Side-chain requirements of a nanobody against an MmcQ/YjbR family protein

The target is an MmcQ/YjbR family DNA-binding protein from a Clostridiales bacterium: MNPQEILDYCLTKPGAYLECPFGPEPICARVEGRIFAQVYPSRGWVTLKCEPVQGIIWREQYPQAVRHGYHCPLVQQPYNNTIHLDGMVENGLLLEMIRHSYNRALASLNRTARARVEKGDTAE

The starting binder is a nanobody (VHH): QVQLVESGGGLVQAGGSLRLSCAASGSISKYFLPGWYRQAPGKQRELVAAIFKYGSITYADSVKGRFTLSRDNAKNTVYLQMNSLKPEDTAVYYCNVEDKYQYWGQGTQVTVSS

The two are predicted to dock like this:
Amino acid sequence: MNPQEILDYCLTKPGAYLECPFGPEPICARVEGRIFAQVYPSRGWVTLKCEPVQGIIWREQYPQAVRHGYHCPLVQQPYNNTIHLDGMVENGLLLEMIRHSYNRALASLNRTARARVEKGDTAE
Amino acid sequence: QVQLVESGGGLVQAGGSLRLSCAASGSISKYFLPGWYRQAPGKQRELVAAIFKYGSITYADSVKGRFTLSRDNAKNTVYLQMNSLKPEDTAVYYCNVEDKYQYWGQGTQVTVSS
Repeated sequence: MNPQEILDYCLTKPGAYLECPFGPEPICARVEGRIFAQVYPSRGWVTLKCEPVQGIIWREQYPQAVRHGYHCPLVQQPYNNTIHLDGMVENGLLLEMIRHSYNRALASLNRTARARVEKGDTAE
Repeated sequence: QVQLVESGGGLVQAGGSLRLSCAASGSISKYFLPGWYRQAPGKQRELVAAIFKYGSITYADSVKGRFTLSRDNAKNTVYLQMNSLKPEDTAVYYCNVEDKYQYWGQGTQVTVSS
């Protein structure tokens, strides 16, 4: 997958929108203010949230392509991976990683914010 | 809720061909990533092929050049043409589409004998 395909897939998620809060990149996908993807088009990278054990498994399976989150503070490193879009992580797994990240961002929302996403994905 | 019904699986000799069909109960154009996954016994489910939003198609490396994914929006049907089949292609094949959720058919068995 290229960076544009990743951004397009992120935007299929309920309540997803894009922002560039840090300059021209990363391009951030957000839901209710929570970042679930950080896309670096010029580098061919994407940073995604992960469950810590699953994040370790992916880094062990793809030690060259899946690394600790770029510019991630030490306390956040278990919860973030940066995936290099070099073709080593096949597209089916990358789609799963994006879904995983979105669902973790959604689960971090309070009950009211999550209900807005689930109920109002057509109400905007 | 969309319902997905797969057909076209069966037993085939290595080098043979099969065509899988997935009929959707509603408009398939309302969903993302219409495609196929497969799961062999004792293995994790893997993506075989899917159609992206703007019509580009991804294939698993193991099927590239042998399998062709297509859709017929008028019939709400997704097809997987499988050529040059190998014993390694033996699996249950699942149709999938997604919106907020992923929707799965019940699966169709493909068995490739050597």

The site combines the target's N-terminal region (M1 to P14), its segment from E90 to R99, and its C-terminal tail. At the outset, binder E98 in CDR3 hydrogen-bonds to target Y9 and forms salt bridges with target K13 and R99. In CDR1, F32 rests on target T12, and L33 on target Y9 and L95. In CDR2, F52 lies against target M1 and E5, while S56 and T58 hydrogen-bond to target E5 and N91, respectively.

Every structure and binding outcome here comes from prediction, and none from measurement. Residues are numbered sequentially along each chain, without an antibody numbering scheme. Substitutions are always in the binder, and each mutant is compared with the parent sequence, the best design up to that point.

1. Q102R is predicted to stabilize the complex and enters the parent sequence. Both glutamine and arginine at this CDR3 position lie against target R99, and the substitution brings two positive charges together. Arginines can stack their flat guanidinium groups despite the repulsion, but the contacts alone do not explain the gain.

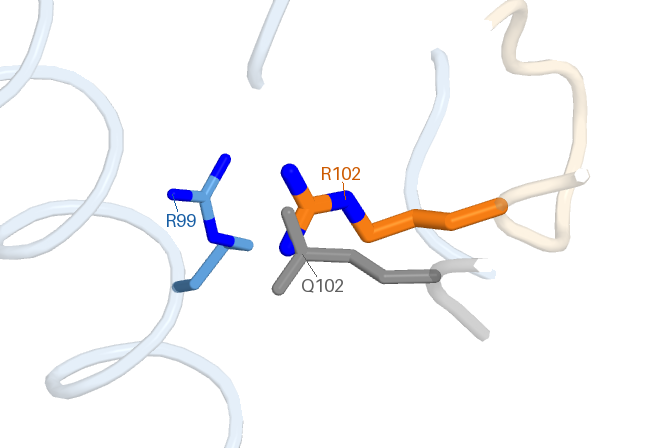
Q102R beside target R99, with the old side chain in gray, the new one in orange and the target in blue. The close-ups each come from a single predicted structure, whose polar contacts are dashed; only those that persist from model to model count as bonds in the text.

2. F32M/D99R/Y101S gives a large predicted loss. The new binder R99 forms a salt bridge and a backbone hydrogen bond with target D121, but M32 gives up the contact with target T12, and position 101 stays unengaged. As the binder shifts, its S56 loses the hydrogen bond to target E5 and its K100 leaves target P14. The added ion pair apparently cannot compensate.

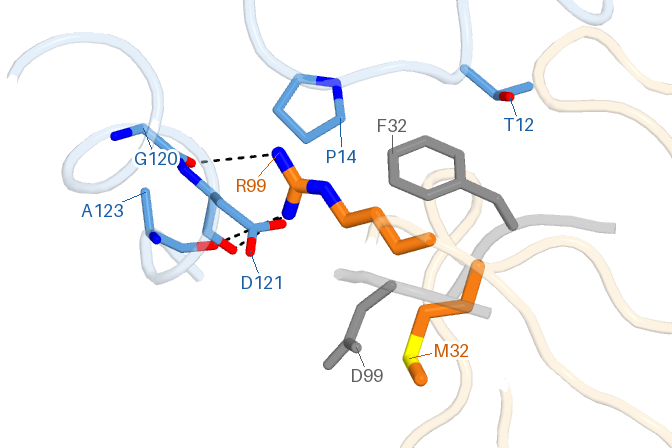
D99R and F32M near target T12, P14, G120, D121 and A123, with the old binder laid onto the new pose.

3. K53N/Y54Q/Y101P is expected to reduce affinity sharply. In the parent sequence, K53 of CDR2 lies against target D8 and Y54 grazes it, whereas the mutant cannot be placed reliably. Removing a positive charge near an aspartate may contribute, as may constraining CDR3 with proline.

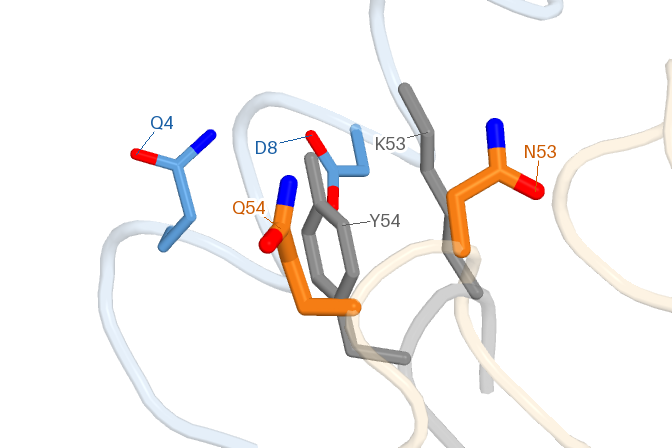
Y54Q and K53N beside target Q4 and D8.

4. F52D/Y54H/D99Y is predicted to destabilize the complex greatly, leaving no well-defined binding mode. Binder Y54 and D99 have only marginal contacts to lose, but F52 covers target M1 and E5. Exchanging that ring for a carboxylate beside a glutamate is a plausible cause, although it is not tested alone.

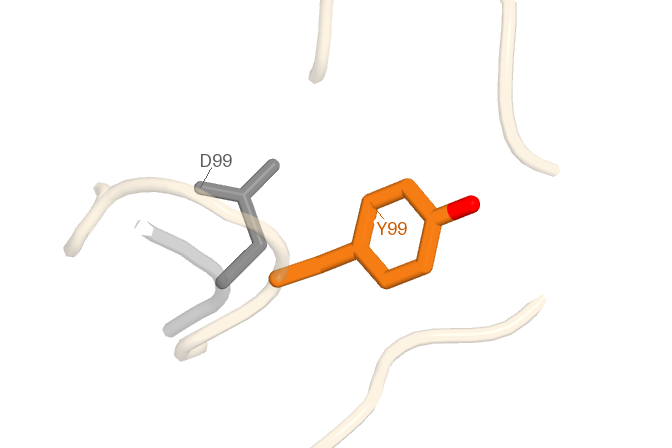
D99Y, with the mutant laid onto the parent's pose and no target residue close enough to draw.

5. For F32L/K53Y/T58Y, the predicted loss is large. The original side chains touch target T12, D8 and N91, respectively, and no dependable arrangement emerges without them. Tyrosine is probably too long to reproduce the hydrogen bond from binder T58 to target N91, but any of the three changes could be responsible.

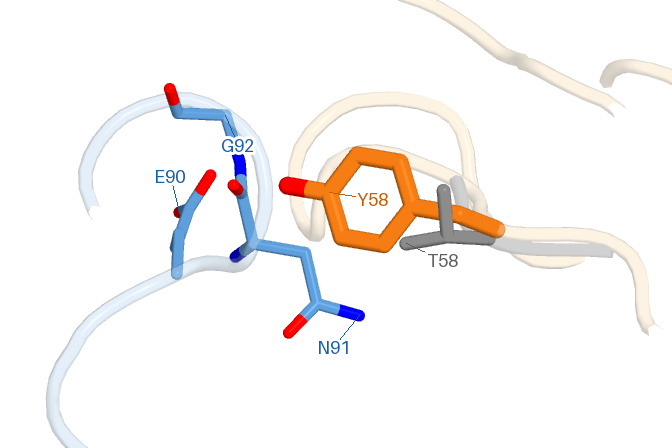
T58Y near target E90, N91 and G92, superposed on the parent's pose.

6. Y54F/T58L/Y101W is expected to reduce affinity markedly, and the binder's placement becomes uncertain. Leucine lacks the hydroxyl with which threonine can bond to target N91. Binder Y54 only brushes target D8 and Y101 has no lasting contact, so suspicion falls on position 58, though effects on loop shape remain possible.

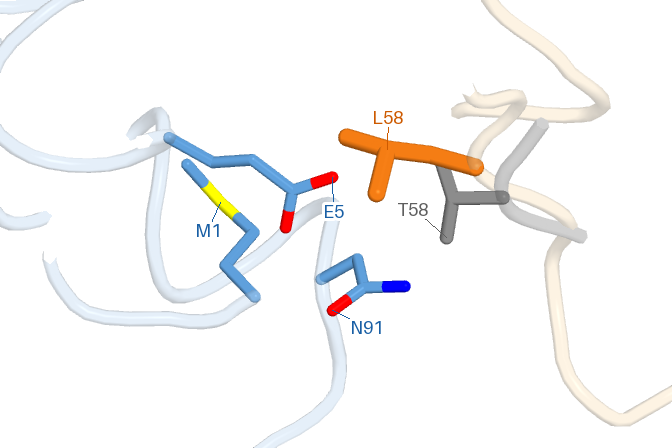
T58L among target M1, E5 and N91.

7. D99T alone produces a predicted loss. Aspartate and threonine at this CDR3 position both make only glancing contact with target T12, so the interface offers no evident explanation.

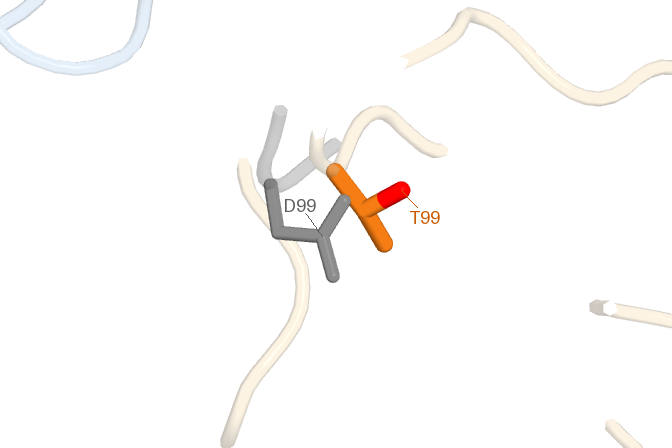
D99T, with no target residue near enough to be shown.

8. T58I is predicted to destabilize the complex. Isoleucine keeps the contact with target N91 and reaches target M1, but forfeits the hydrogen bond to N91. Elsewhere, binder L47, F52 and Y54 gain packing, while E98 loses its packing against target Y9. The result suggests that a hydroxyl is worth more here than added nonpolar surface.

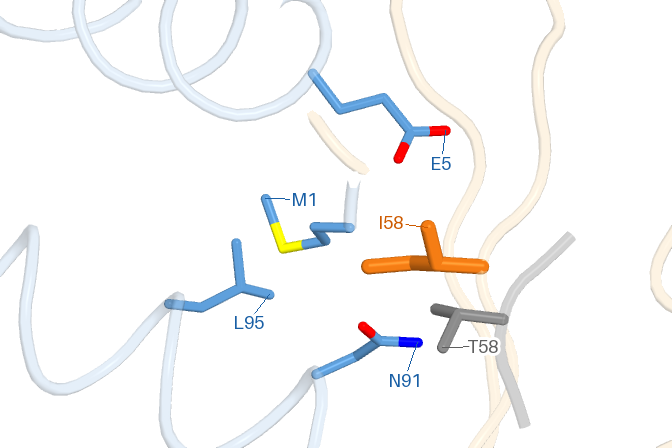
T58I with target M1, E5, N91 and L95.

9. E98S brings a large predicted loss. The parent's glutamate lies against target Y9, hydrogen-bonds to it and pairs with target K13. Serine has neither the charge nor the reach for this role, which probably explains why the mutant finds no convincing position on the target.

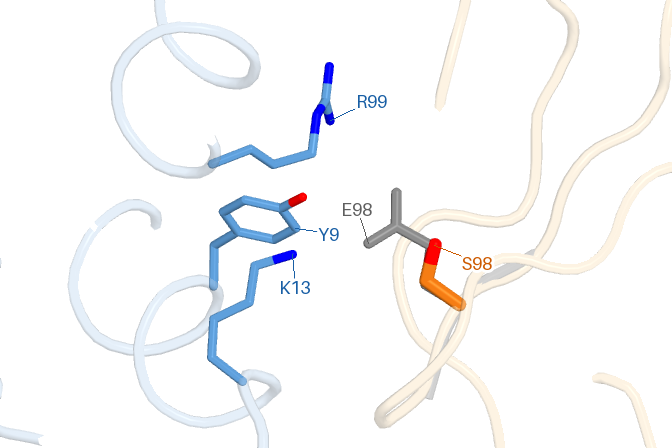
E98S near target Y9, K13 and R99, overlaid on the parent's pose.

10. With F32K, affinity is expected to fall steeply. A ring resting on target T12 gives way to a flexible, charged chain, and the binding geometry is no longer well defined. This single substitution suggests that position 32 needs a packing surface, tolerates positive charge poorly, or both.

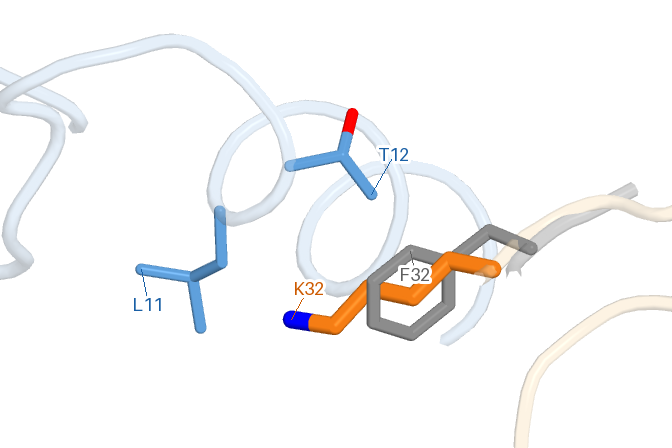
F32K beside target L11 and T12.

11. F52N/E98Y/K100I is predicted to destabilize the complex severely. It removes the ring over target M1 and E5, the carboxylate that engages target Y9 and K13, and the lysine lying against target P14 and D121. No reliable complex results, and the cost cannot be divided among the three.

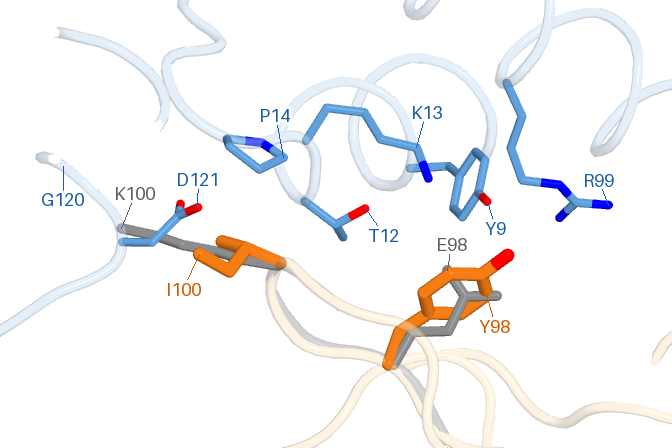
E98Y and K100I on the parent's pose, with target Y9, T12, K13, P14, R99, G120 and D121.

12. F32I/S56N/E98D incurs a large predicted loss, with no settled orientation. Aspartate preserves the charge at position 98 but may be too short to span target Y9 and K13. That inference is tentative, since the ring on target T12 and the serine bonded to target E5 are replaced too.

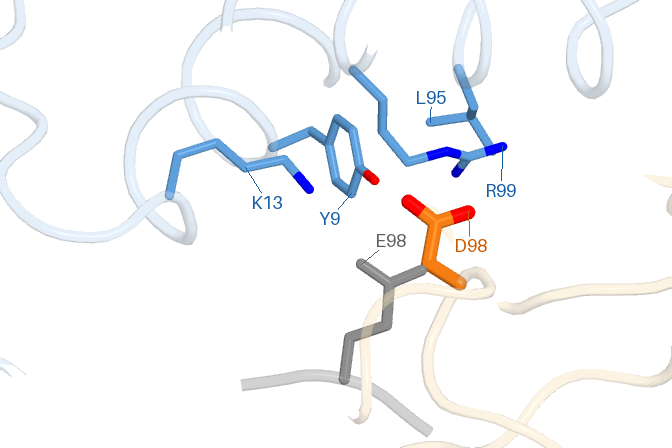
E98D on the parent's pose, near target Y9, K13, L95 and R99.

13. R102S is expected to reduce affinity greatly. Serine relieves the like-charge pairing with target R99, yet makes no persistent contact of its own. Arginine, glutamine and serine fare in order of their length, suggesting that reaching target R99 matters more than avoiding its charge.

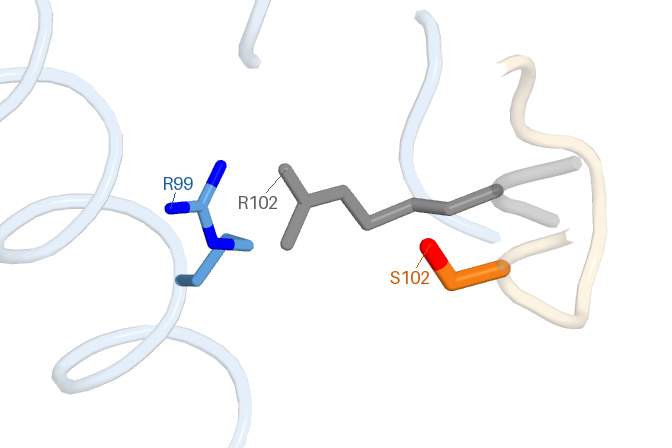
R102S opposite target R99.

14. L33H/D99N/K100N leads to a large predicted loss, and the mutant cannot be positioned with confidence. Histidine introduces polarity where leucine meets target Y9 and L95, while asparagine shortens the side chain that reaches target P14 and D121. Either could be costly, and a contribution from binder position 99, which scarcely meets target T12, is not excluded.

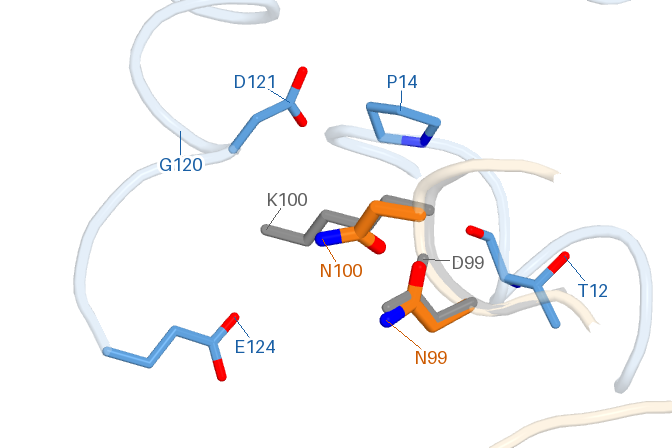
K100N and D99N on the parent's pose, with target T12, P14, G120, D121 and E124.

15. F32Y/P34V/D99T is expected to enhance affinity greatly, and all three substitutions join Q102R in the parent sequence. The binder shifts, and its ring at position 32 moves from target T12 to K13, P14, D121 and A123, forming a hydrogen bond to D121. Binder T99 now meets target A123, while V34, like the proline, has no steady contact. Binder F52 gains target D8 and Y9, and binder D61 moves away from the like charge of target E90. In exchange, binder L33 loosens from target L95 and S56 loses its bond to target E5. Engagement of the tail by tyrosine is an attractive explanation, particularly as D99T alone is unfavorable, but replacing proline may also reshape CDR1, and neither effect is isolated.

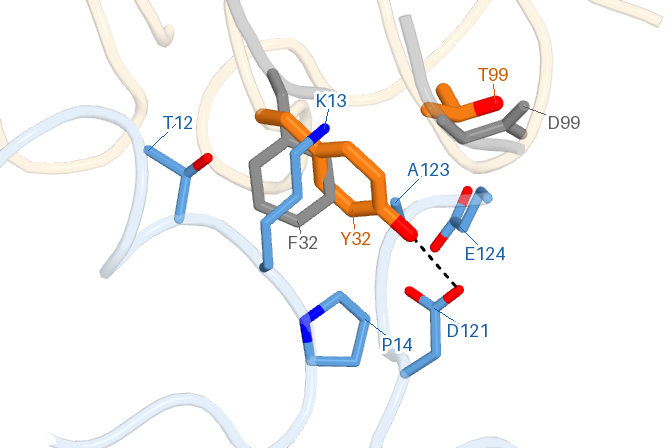
F32Y and D99T with target T12, K13, P14, D121, A123 and E124, the old binder laid onto the new pose.

16. E98L is predicted to destabilize the complex strongly. In the new parent sequence, E98 hydrogen-bonds to target Y9 and bridges both K13 and R99 of the target. Leucine offers similar bulk without these polar interactions and yields no credible binding mode, so filling the space appears insufficient.

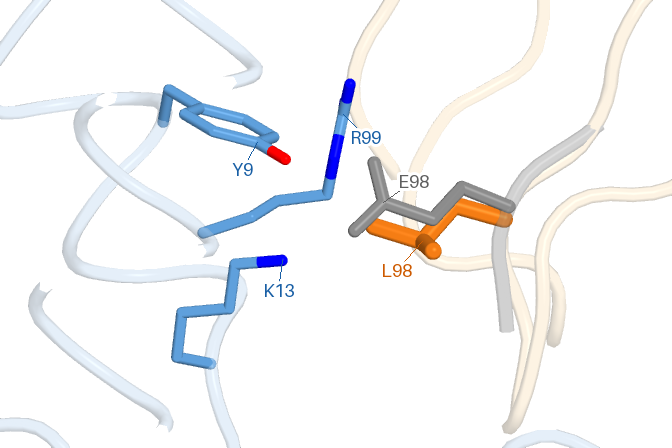
E98L superposed on the parent's pose, beside target Y9, K13 and R99.

17. L33I/T58D/E98Y carries a large predicted loss and leaves the binder's position unresolved. Binder L33 now only skims target L95, but T58 hydrogen-bonds to target E5 and N91, where aspartate could be repelled by the glutamate. Tyrosine at position 98 also cannot keep the two salt bridges, which may be damaging enough by itself.

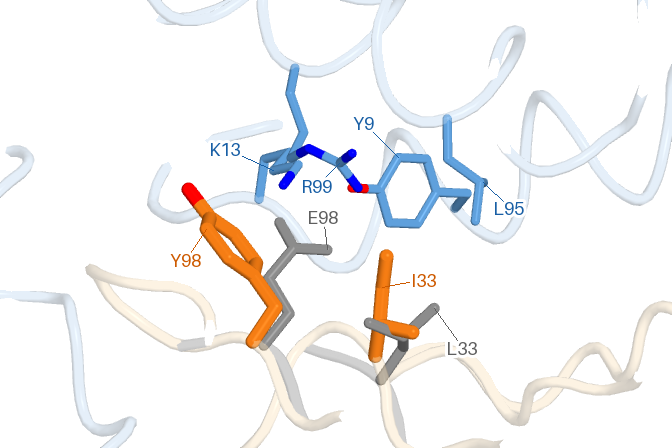
E98Y and L33I on the parent's pose, with target Y9, K13, L95 and R99.

18. Y32F/Y54K/T99D is expected to reduce affinity. The binder shifts, its F32 settling on target D8, Y9 and T12 instead of the tail, and its D99 releasing target A123. Binder K54 gains a salt bridge with target D8, but F52 loses packing and D61 again approaches target E90. Because V34 is retained, the result supports a role for Y32 and T99, although Y54K confounds the comparison.

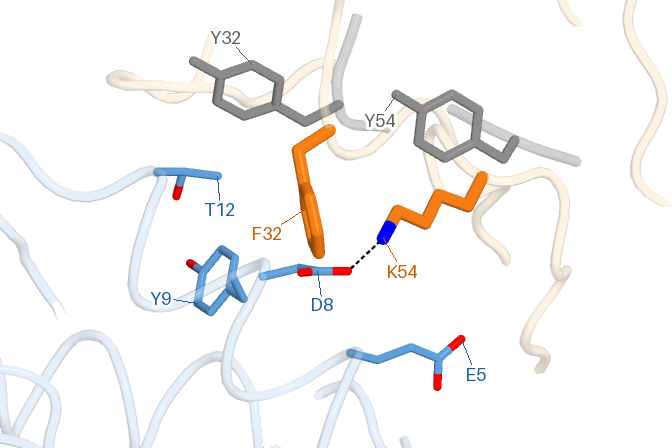
Y32F and Y54K near target E5, D8, Y9 and T12, with the old binder laid onto the new pose.

19. E98G results in a large predicted loss. Glycine has no side chain to offer target Y9, K13 or R99 and may also loosen CDR3. As with serine and leucine, no trustworthy placement remains, pointing to the missing carboxylate as the common cause.

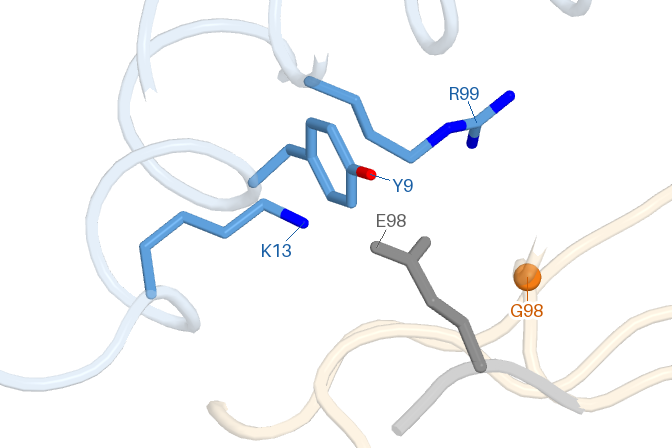
E98G overlaid on the parent's pose, with target Y9, K13 and R99.

The best design overall is mutant 15, which carries F32Y/P34V/D99T/Q102R and shows a large predicted gain over the start, with a confidently modelled interface: QVQLVESGGGLVQAGGSLRLSCAASGSISKYYLVGWYRQAPGKQRELVAAIFKYGSITYADSVKGRFTLSRDNAKNTVYLQMNSLKPEDTAVYYCNVETKYRYWGQGTQVTVSS

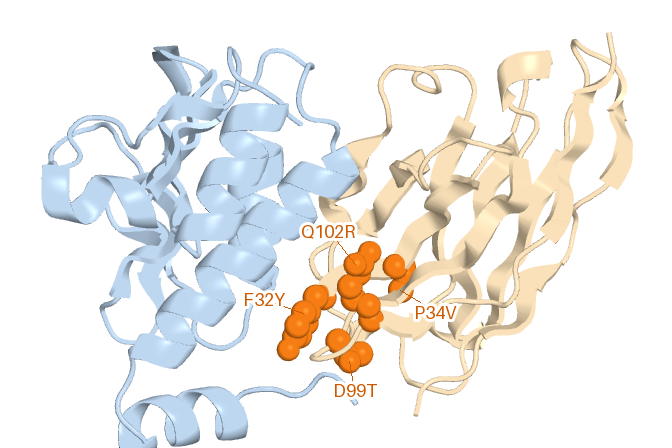
The whole final complex, with the target in pale blue, the binder in pale orange and side chains that differ from the start as orange spheres.

The predictions favor, most consistently, a glutamate at binder position 98 to engage target Y9, K13 and R99. They also favor a long side chain at 102, with arginine the best of those tried despite the neighboring target R99. At 32 they favor an aromatic ring, with tyrosine reaching target D121 and A123 when accompanied by V34 and T99. These three are best kept together, since their benefit is seen only as a set.

In CDR2, the preferred residue at 58 is threonine, a small hydrogen-bonding partner for target E5 and N91. Binder F52 supplies a broad nonpolar face to target M1, D8, Y9 and L95, although its polar replacements are tested only in combination. The changes to avoid are removing the carboxylate at 98, shortening 102 to serine, placing lysine at 32 and trading the hydroxyl at 58 for hydrophobic bulk. New salt bridges to target D8 or D121 bring no net predicted gain in mutants that also give up established contacts.